Substitutions in a minibinder against a Leptospira helix-turn-helix protein

The target is a DNA-binding helix-turn-helix protein from Leptospira.

Target sequence: MLEGIDLEKVKTKLNHFLDSKGFIDEELRLPDFATDVGLTTHQASYYLNRYLNMSFTDFLQFHRINEVKNMIRINANFNLLNIALECGFNSPSSFHRACIKFTGKSPRDLKKDIFSNESSSNTIPQKPKTQSDSFKDVDS

Starting minibinder: NPMTKEEREDLMSATLSAGEKNPEKIEEMIAEVKATLMALKKDPNASDADVEFFIQLYLRLHRLARRLRKAARN

Computed backbone of the complex, before any changes:
């Protein structure tokens, strides 16, 4: 499917798309993403499924959830729904479903987990950790 | 010192308007807002409303930059 495509160039453009937070655009559609990475729409769908094991919808929601997590780490008192809408989610229900799907946790429990792990230290950069379960629904 | 609600609204509007008029400066604006957020994270006296504001501004500047790039592709 991607014969004759320079996959390293696609990866470079994908990294630029992620670094510029292209996924927070709530109006983003697959053809827009395909243009961003230098592929046709069909090639982009194939690339995501073949190399990332994700549909386009899942790819967007995964990165949007990760961005919500990053923003919560800055201030644990945030209204999660407000952050989720700024990160490109169109509705509370789509945010809630994606949160459970990609973290195993309700938005409320995700917030608690992040806050627990950040408990009192601001001085040490953390290496990645395995996220785990334990969770409740978000009301905010 | 914490901003008032009106000051935050005015700064949001002014910054986004400036980015619209000067698209080449948006990346610099994003870097400045990110630096402000990192400083506020370390400040125990930082207002929650101000931190939330700068997170919103940060994300909206990214969205603006993307919108303007898409418009320029015509």
């Amino acid at each position: 499917m991607l014969e004759g495509i320079d996959l390293e160039k696609v990866k470079t453009k994908l990294n630029h798309f992620l670094d510029s937070k292209g996924f927070i655009d709530e109006e983003l559609r697959l053809p827009d993403f395909a243009t961003d990475v230098g592929l046709t729409t069909h090639q982009a769908s194939y690339y995501l499924n073949r190399y990332l094991n994700m549909s386009f919808t899942d790819f967007l929601q995964f990165h949007r959830i990760n961005e919500v997590k990053n923003m919560i780490r800055i201030n644990a008192n945030f209204n999660l729904l407000n952050i989720a809408l700024e990160c490109g989610f169109n509705s509370p229900s789509s945010f809630h479903r994606a949160c459970i799907k990609f973290t195993g946790k309700s938005p409320r429990d995700l917030k608690k987990d992040i806050f627990s792990n950040e408990s009192s230290s601001n001085t040490i950069p953390q290496k990645p950790k395995t996220q785990s379960d334990s969770f409740k629904d978000v009301d905010s | 010192n914490p901003m008032t609600k009106e000051e935050r609204e005015d700064l949001m509007s002014a910054t986004l308007s400036a980015g619209e008029k000067n698209p080449e400066k948006i990346e610099e604006m994003i870097a400045e807002v990110k630096a402000t957020l990192m400083a506020l994270k370390k400040d125990p006296n930082a207002s929650d409303a101000d931190v939330e504001f700068f997170i919103q501004l940060y994300l909206r500047l990214h969205r603006l930059a993307r919108r303007l790039r898409k418009a320029a592709r015509n």

Every structure and outcome here is a computed prediction, untested by experiment.

1. Is the binder substitution R63N predicted to improve or spoil binding? Prediction: it tends to spoil it, so the starting design remains the incumbent. R63, on the binder's third helix, forms salt bridges with target E26 and E86 and hydrogen bonds to the backbone of I24 and E86. The mutant cannot be placed reliably on the target. Short, neutral asparagine probably lacks the reach and charge this acidic site calls for.

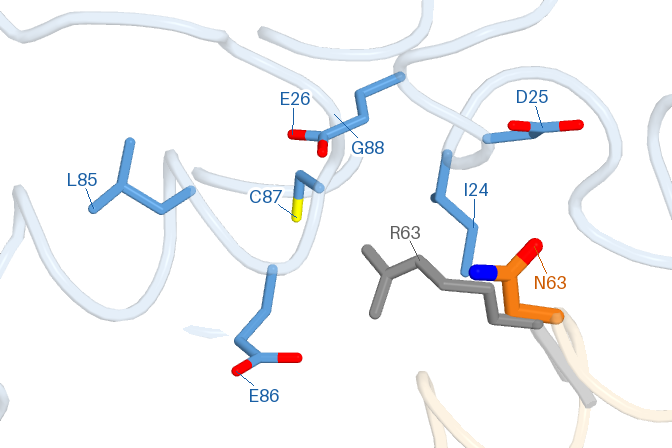
R63N, with the old side chain in gray, the new one in orange, and target residues including I24, E26 and E86 in blue. Dashes in these pictures mark polar contacts in a single prediction; the text goes by what most predictions agree on, which may be fewer bonds.

2. Is the modelled binding of R60E+R73T stronger or weaker? Prediction: weaker. On the incumbent's third helix, R60 pairs with target E86, while R73 rests against target T35 and pairs with D36. The mutant's binding mode is uncertain. A glutamate facing E86 may be repelled, but the two substitutions cannot be judged separately.

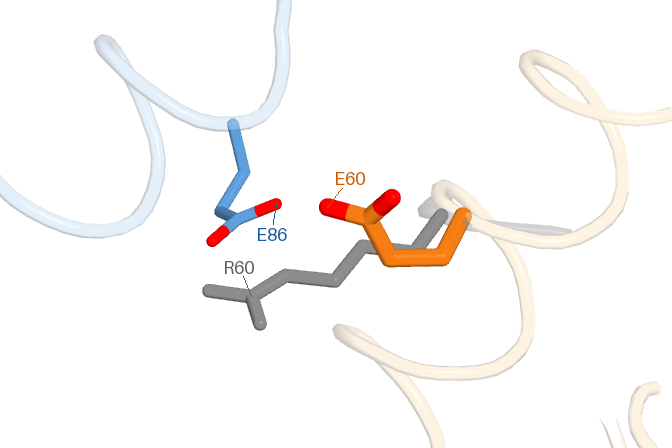
R60E beside target E86.

3. Would R60A+K70E be expected to mature affinity? Prediction: no, it erodes affinity severely. Alanine cannot keep binder R60's salt bridge to target E86, and K70E reverses a charge that pairs with target D25 and D32. No dependable complex emerges. Lost attraction and added repulsion plausibly combine.

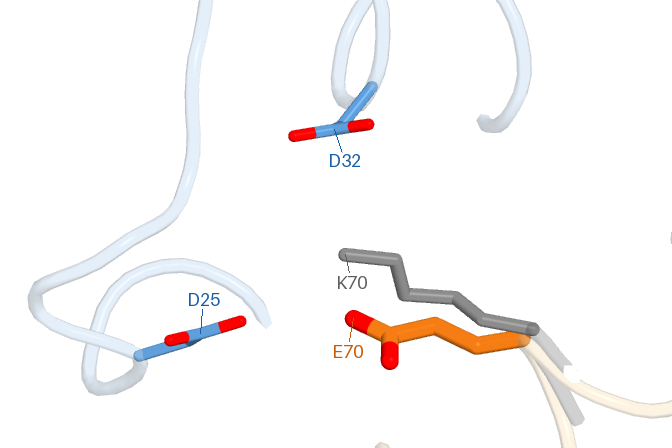
K70E with target D25 and D32.

4. Claim: L59I is a better predicted binder than the incumbent. Agree or disagree? Prediction: disagree; it binds worse. Binder L59, midway along the third helix, nestles among target I24, E67, M71 and E86. Isoleucine is similarly hydrophobic but branches closer to the backbone, which may suit both this space and the helix less well. The mutant's placement is too uncertain to confirm that.

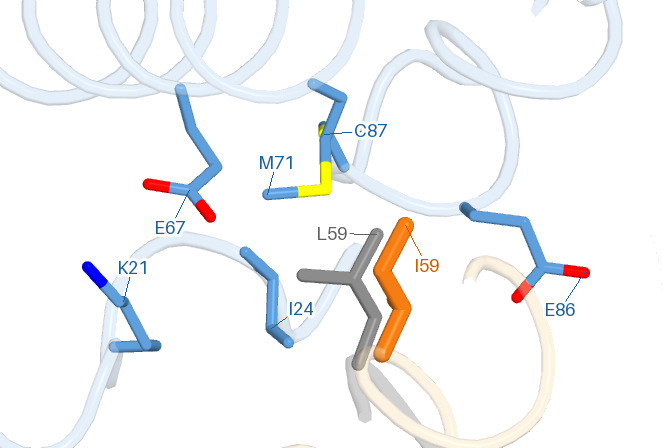
L59I among target I24, E67, M71 and E86.

5. Does K70H tend to improve or spoil computed binding? Prediction: it tends to spoil it. The incumbent's lysine reaches the carboxylates of target D25 and D32, whereas the mutant finds no well-defined position. Histidine is shorter and mostly uncharged at neutral pH, so it is probably a poor partner for these aspartates.

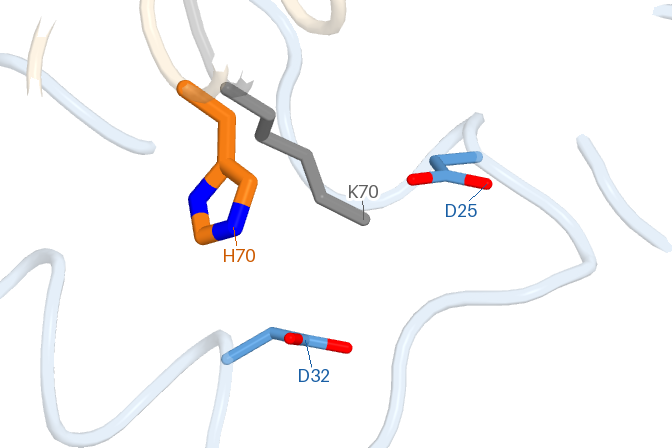
K70H laid onto the incumbent's pose, with target D25 and D32.

6. Which word fits the predicted binding of R63K: stronger or weaker? Prediction: stronger, and this mutant becomes the incumbent. Lysine keeps the salt bridge to target E26 and the hydrogen bond to the E86 backbone. It gives up the E86 salt bridge, and lies against I24 instead of bonding to its backbone. Elsewhere, binder D48 gains packing with target N77. A slimmer side chain that is still positive may fit this site more comfortably.

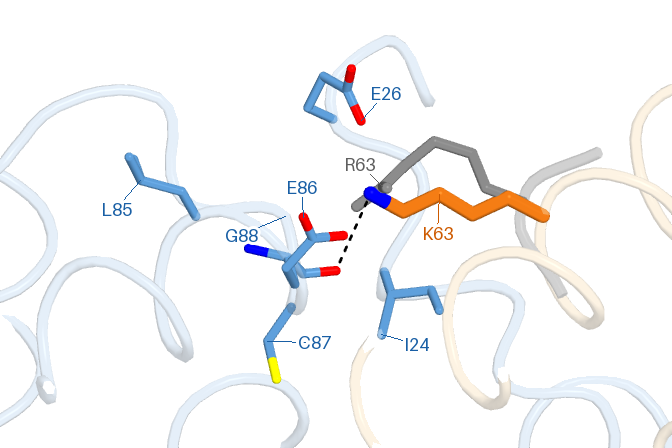
R63K with target I24, E26 and E86.

7. Would I55L+K63L count as affinity-maturing in the model? Prediction: no, it erodes affinity. On the third helix, binder I55 touches target M71, I74 and F78, while L55 keeps only I74. Binder L63 sits against target D25, without lysine's bonds to E26 and E86. The binder shifts, and its D48 and V51 lose their packing with target N77 and F78, respectively. Either substitution could be responsible.

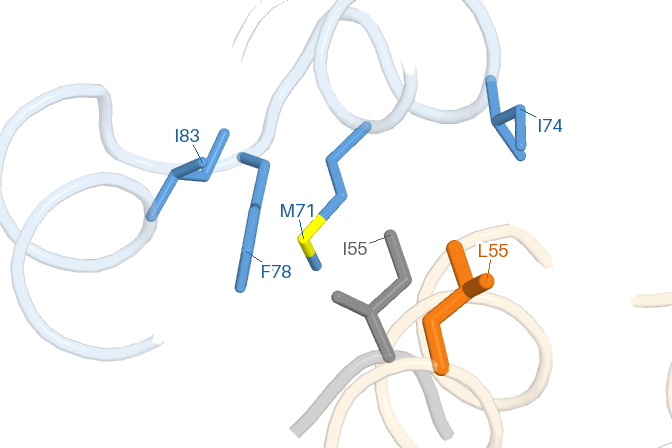
I55L near target M71, I74 and F78.

8. Claim: R66D+R73K is predicted to bind better than the incumbent. Agree or disagree? Prediction: disagree; it binds far worse. Binder R66, on the third helix, lies over target G22 and forms salt bridges with D25 and D36; binder R73 also pairs with D36. The mutant yields no trustworthy pose. Since R73K conserves charge, the aspartate placed among target acids is the likelier cause, though it is not tested alone.

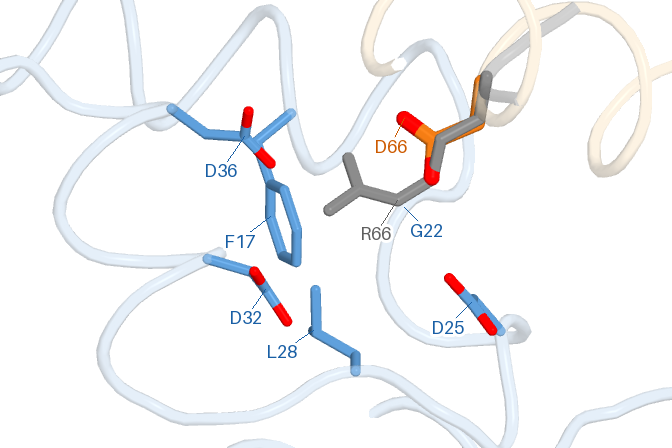
R66D with target G22, D25, D32 and D36.

9. Should we expect I55M+K63G to improve or spoil binding? Prediction: it spoils binding badly. The incumbent's I55 covers target M71, I74 and F78, and its K63 engages I24, E26 and E86; the mutant's contacts cannot be assigned. Glycine removes the charged side chain and may loosen the helix, while methionine's share in the result is unknown.

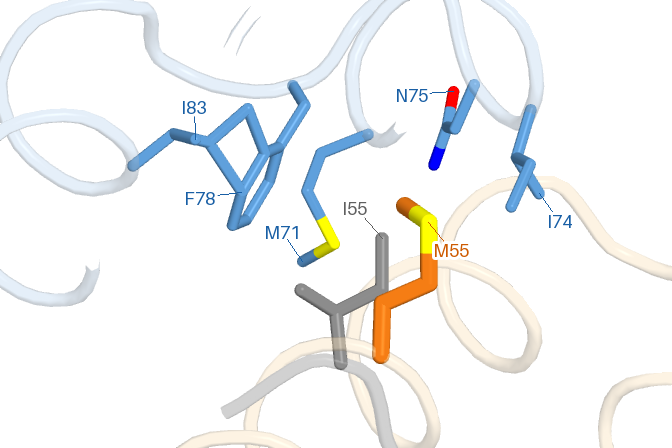
I55M beside target M71, I74 and F78.

10. Stronger or weaker: how does L59K bind in the model? Prediction: much weaker. Binder L59 is tucked against target I24, E67 and E86, and with lysine there the complex is poorly defined. The nearby glutamates might seem to invite a positive charge, but this result and L59I together suggest a need for leucine's nonpolar shape.

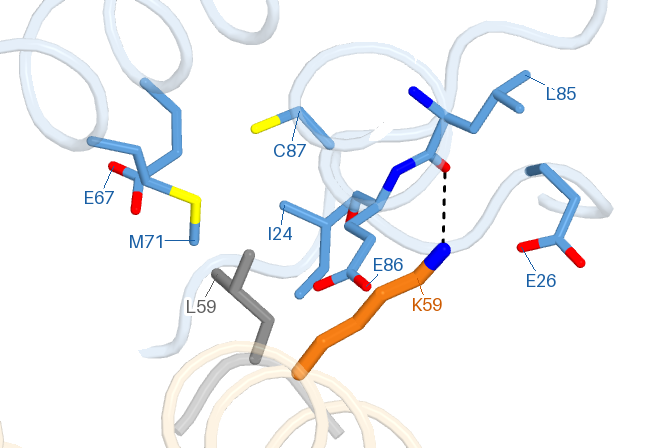
L59K among target I24, E67, M71 and E86.

11. Is R73V predicted to be an affinity-maturing substitution? Prediction: no, affinity stays about flat, and the incumbent stays. Binder R73 pairs with target D36, whereas valine makes no lasting contact. Binder R66 also loses its salt bridge to target D25. The pairing at the helix tip apparently adds little, perhaps because water competes well for exposed charges.

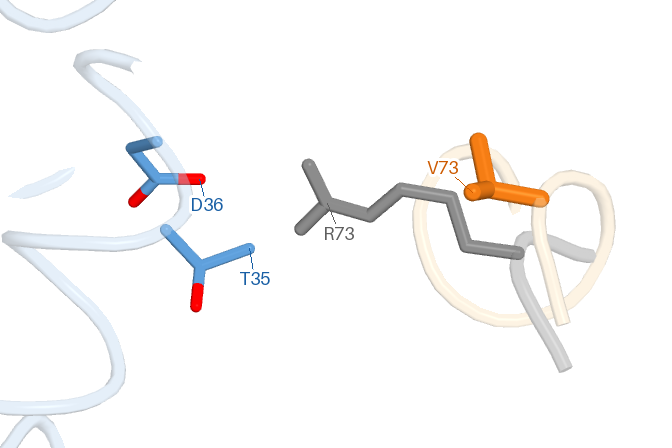
R73V near target T35 and D36.

12. Claim: Y58W+R73E beats the incumbent in computed binding. Agree or disagree? Prediction: disagree; it binds far worse. Binder Y58, on the third helix, leans on target K21 and F135, and binder R73 pairs with D36. The mutant has no convincing docked arrangement. Tryptophan may be too bulky, or glutamate may repel D36 where neutral valine is tolerated.

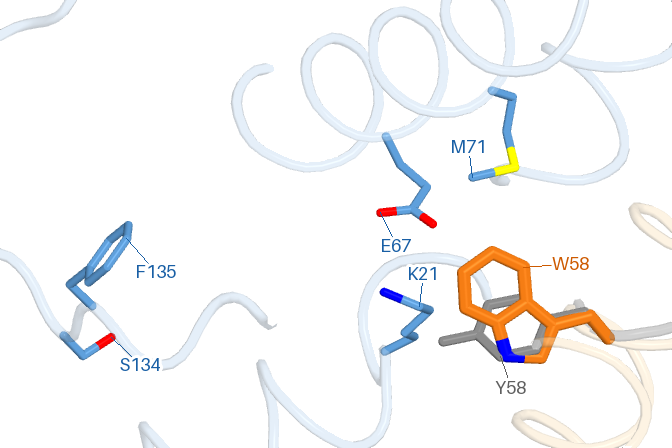
Y58W with target K21, M71 and F135.

13. Does H62Q improve or spoil modelled binding? Prediction: it spoils it greatly. Binder H62, on the third helix, packs against target S20 and K21 and hydrogen bonds to the S20 backbone. Glutamine retains only the K21 contact, and binder D48 loses its packing with target N77. The rigid ring probably supplies a fit that flexible glutamine cannot reproduce.

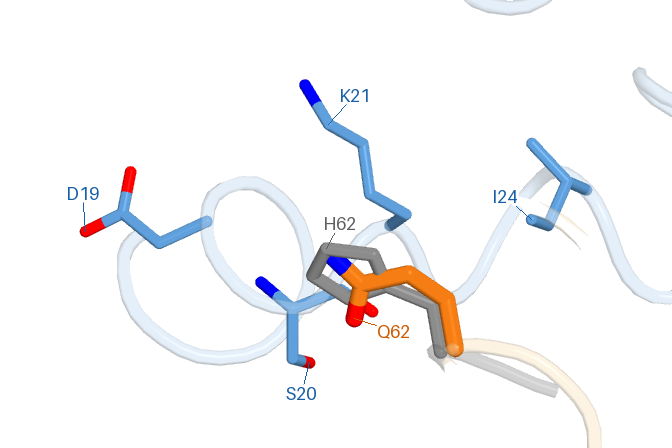
H62Q beside target S20 and K21.

14. Is K41Y expected to make binding stronger or weaker? Prediction: far weaker. K41, on the binder's second helix, touches V138 near the end of the target chain. The mutant cannot be positioned with confidence. An aromatic ring might crowd this edge of the interface, but the old contact does not explain so large a loss.

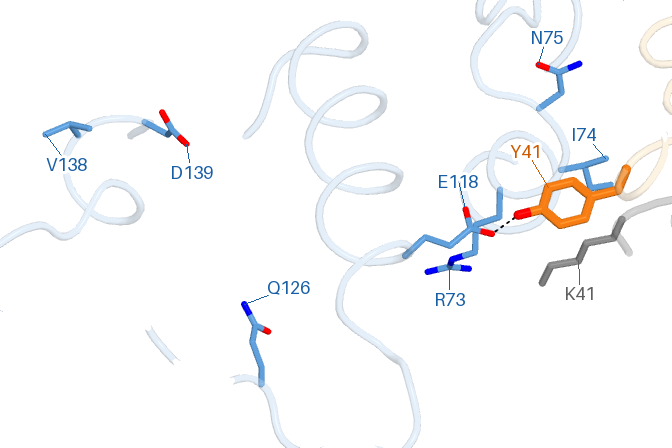
K41Y with target R73, I74 and V138.

15. Would R66Y mature the computed affinity? Prediction: yes, by a large margin, and the substitution joins R63K in the incumbent. Arginine's salt bridges to target D25 and D36 give way to a ring that packs against F17, G22, D25, L28 and D36, with a hydrogen bond to D36. Binder R67 now forms salt bridges with target D25 and E26, although binder K63 loses its bond to the E86 backbone and binder D48 its packing with N77. Tyrosine seems to exploit nonpolar surface among the acids while its neighbor takes over the charge pairing.

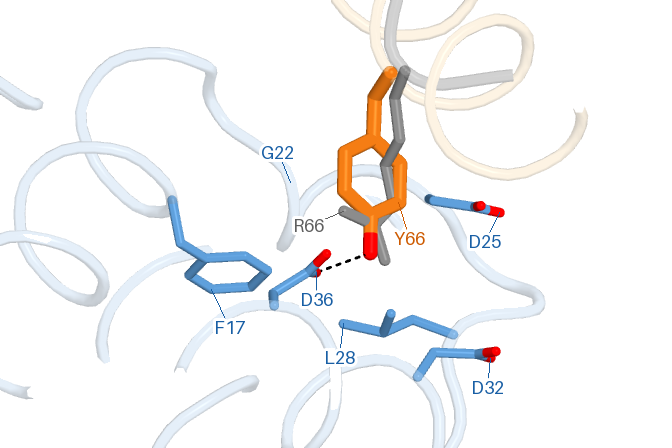
R66Y among target F17, G22, D25, L28 and D36.

16. Claim: I55K+K63W is a better modelled binder than the incumbent. Agree or disagree? Prediction: disagree; it binds much worse. Binder I55 faces the hydrophobic target residues M71, I74 and F78, while binder K63 lies along I24 and D25 and pairs with E26. No reliable complex is found for the mutant. Putting charge on an oily patch and replacing a salt bridge with a bulky ring could both be costly.

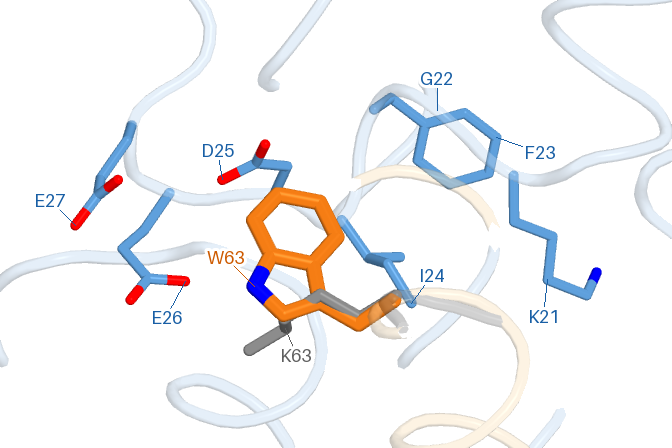
K63W laid onto the incumbent's pose, with target I24, D25 and E26.

17. Is K41A+I55A predicted to improve or spoil binding? Prediction: it tends to improve it, and both substitutions enter the incumbent. Binder K41 only grazes target R73, whereas A41 packs against I74. Binder A55 keeps target F78 but gives up M71 and I74. Binder L37 and M38 now reach I74, and binder D48 regains its packing with N77. Smaller side chains may let the second helix settle closer, though neither substitution can take the credit alone.

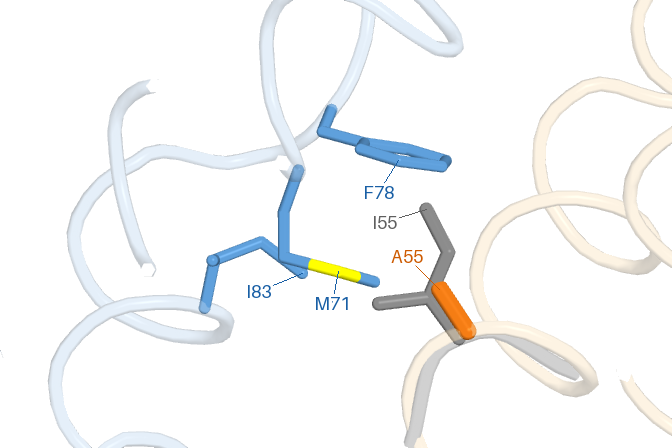
I55A, with the old binder laid onto the new pose, near target M71, F78 and I83.

18. Which describes the predicted binding of A46E+A55W: stronger or weaker? Prediction: much weaker. Binder A46, in the loop before the third helix, makes a backbone hydrogen bond to target K127, while E46 holds no consistent contact. Binder W55 extends beyond target F78 to M71, I83 and E86. However, binder D48 and V51 lose packing with target N77 and N75, and binder E52 loses its bond to the N79 backbone. The large ring may wedge this end away, although the loop substitution could also contribute.

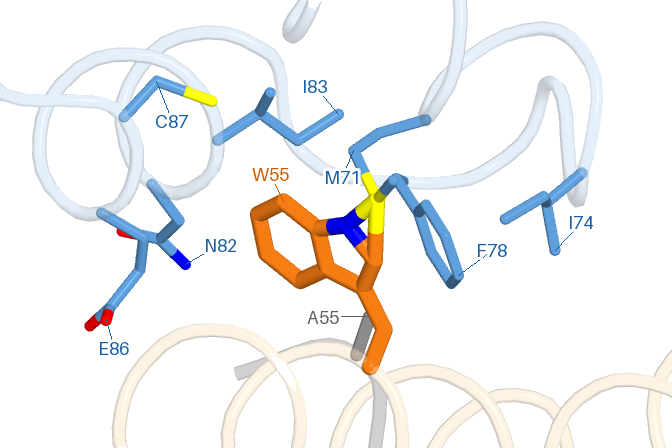
A55W among target M71, F78, I83 and E86.

The best design overall is K41A+I55A+R63K+R66Y. It is predicted to bind far better than the starting design, and its interface is modelled with confidence.

Final sequence: NPMTKEEREDLMSATLSAGEKNPEKIEEMIAEVKATLMALAKDPNASDADVEFFAQLYLRLHKLAYRLRKAARN

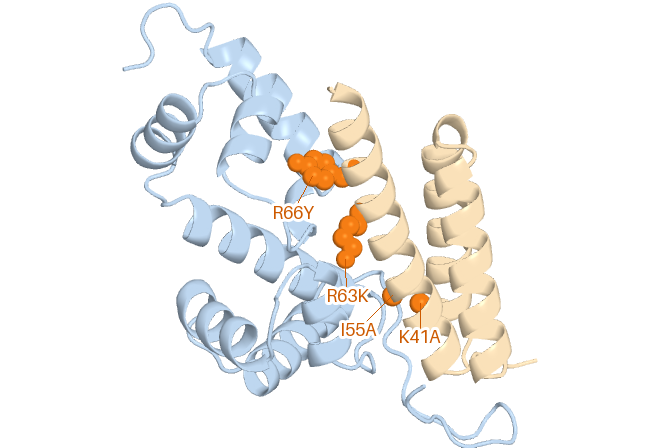
The whole final complex, with the target in pale blue, the binder in pale orange and the side chains that differ from the start as orange spheres.

The predictions favor a binder whose third helix offers positive charge to the target's acids, along with closely fitted packing. Lysine suits binder position 63, facing target E26, and position 70, facing D25 and D32. Binder R60 and R67 add salt bridges, though neither is tested alone. Position 66 does best with tyrosine, which reaches target F17 and L28 while hydrogen bonding to D36. Position 59 prefers leucine, even over isoleucine, and position 62 prefers histidine to glutamine beside target K21. Around target I74 and F78, the predictions favor alanines at binder positions 41 and 55, taken as a pair. Binder position 73 tolerates valine despite losing its salt bridge.

The predictions argue against lysine at binder position 59, tyrosine at 41, and loss of the positive charge at 63 or 70. On the less direct evidence of paired substitutions, they also argue against acidic residues at 60, 66, 70 or 73, tryptophan at 58, and a charged or very large side chain at 55.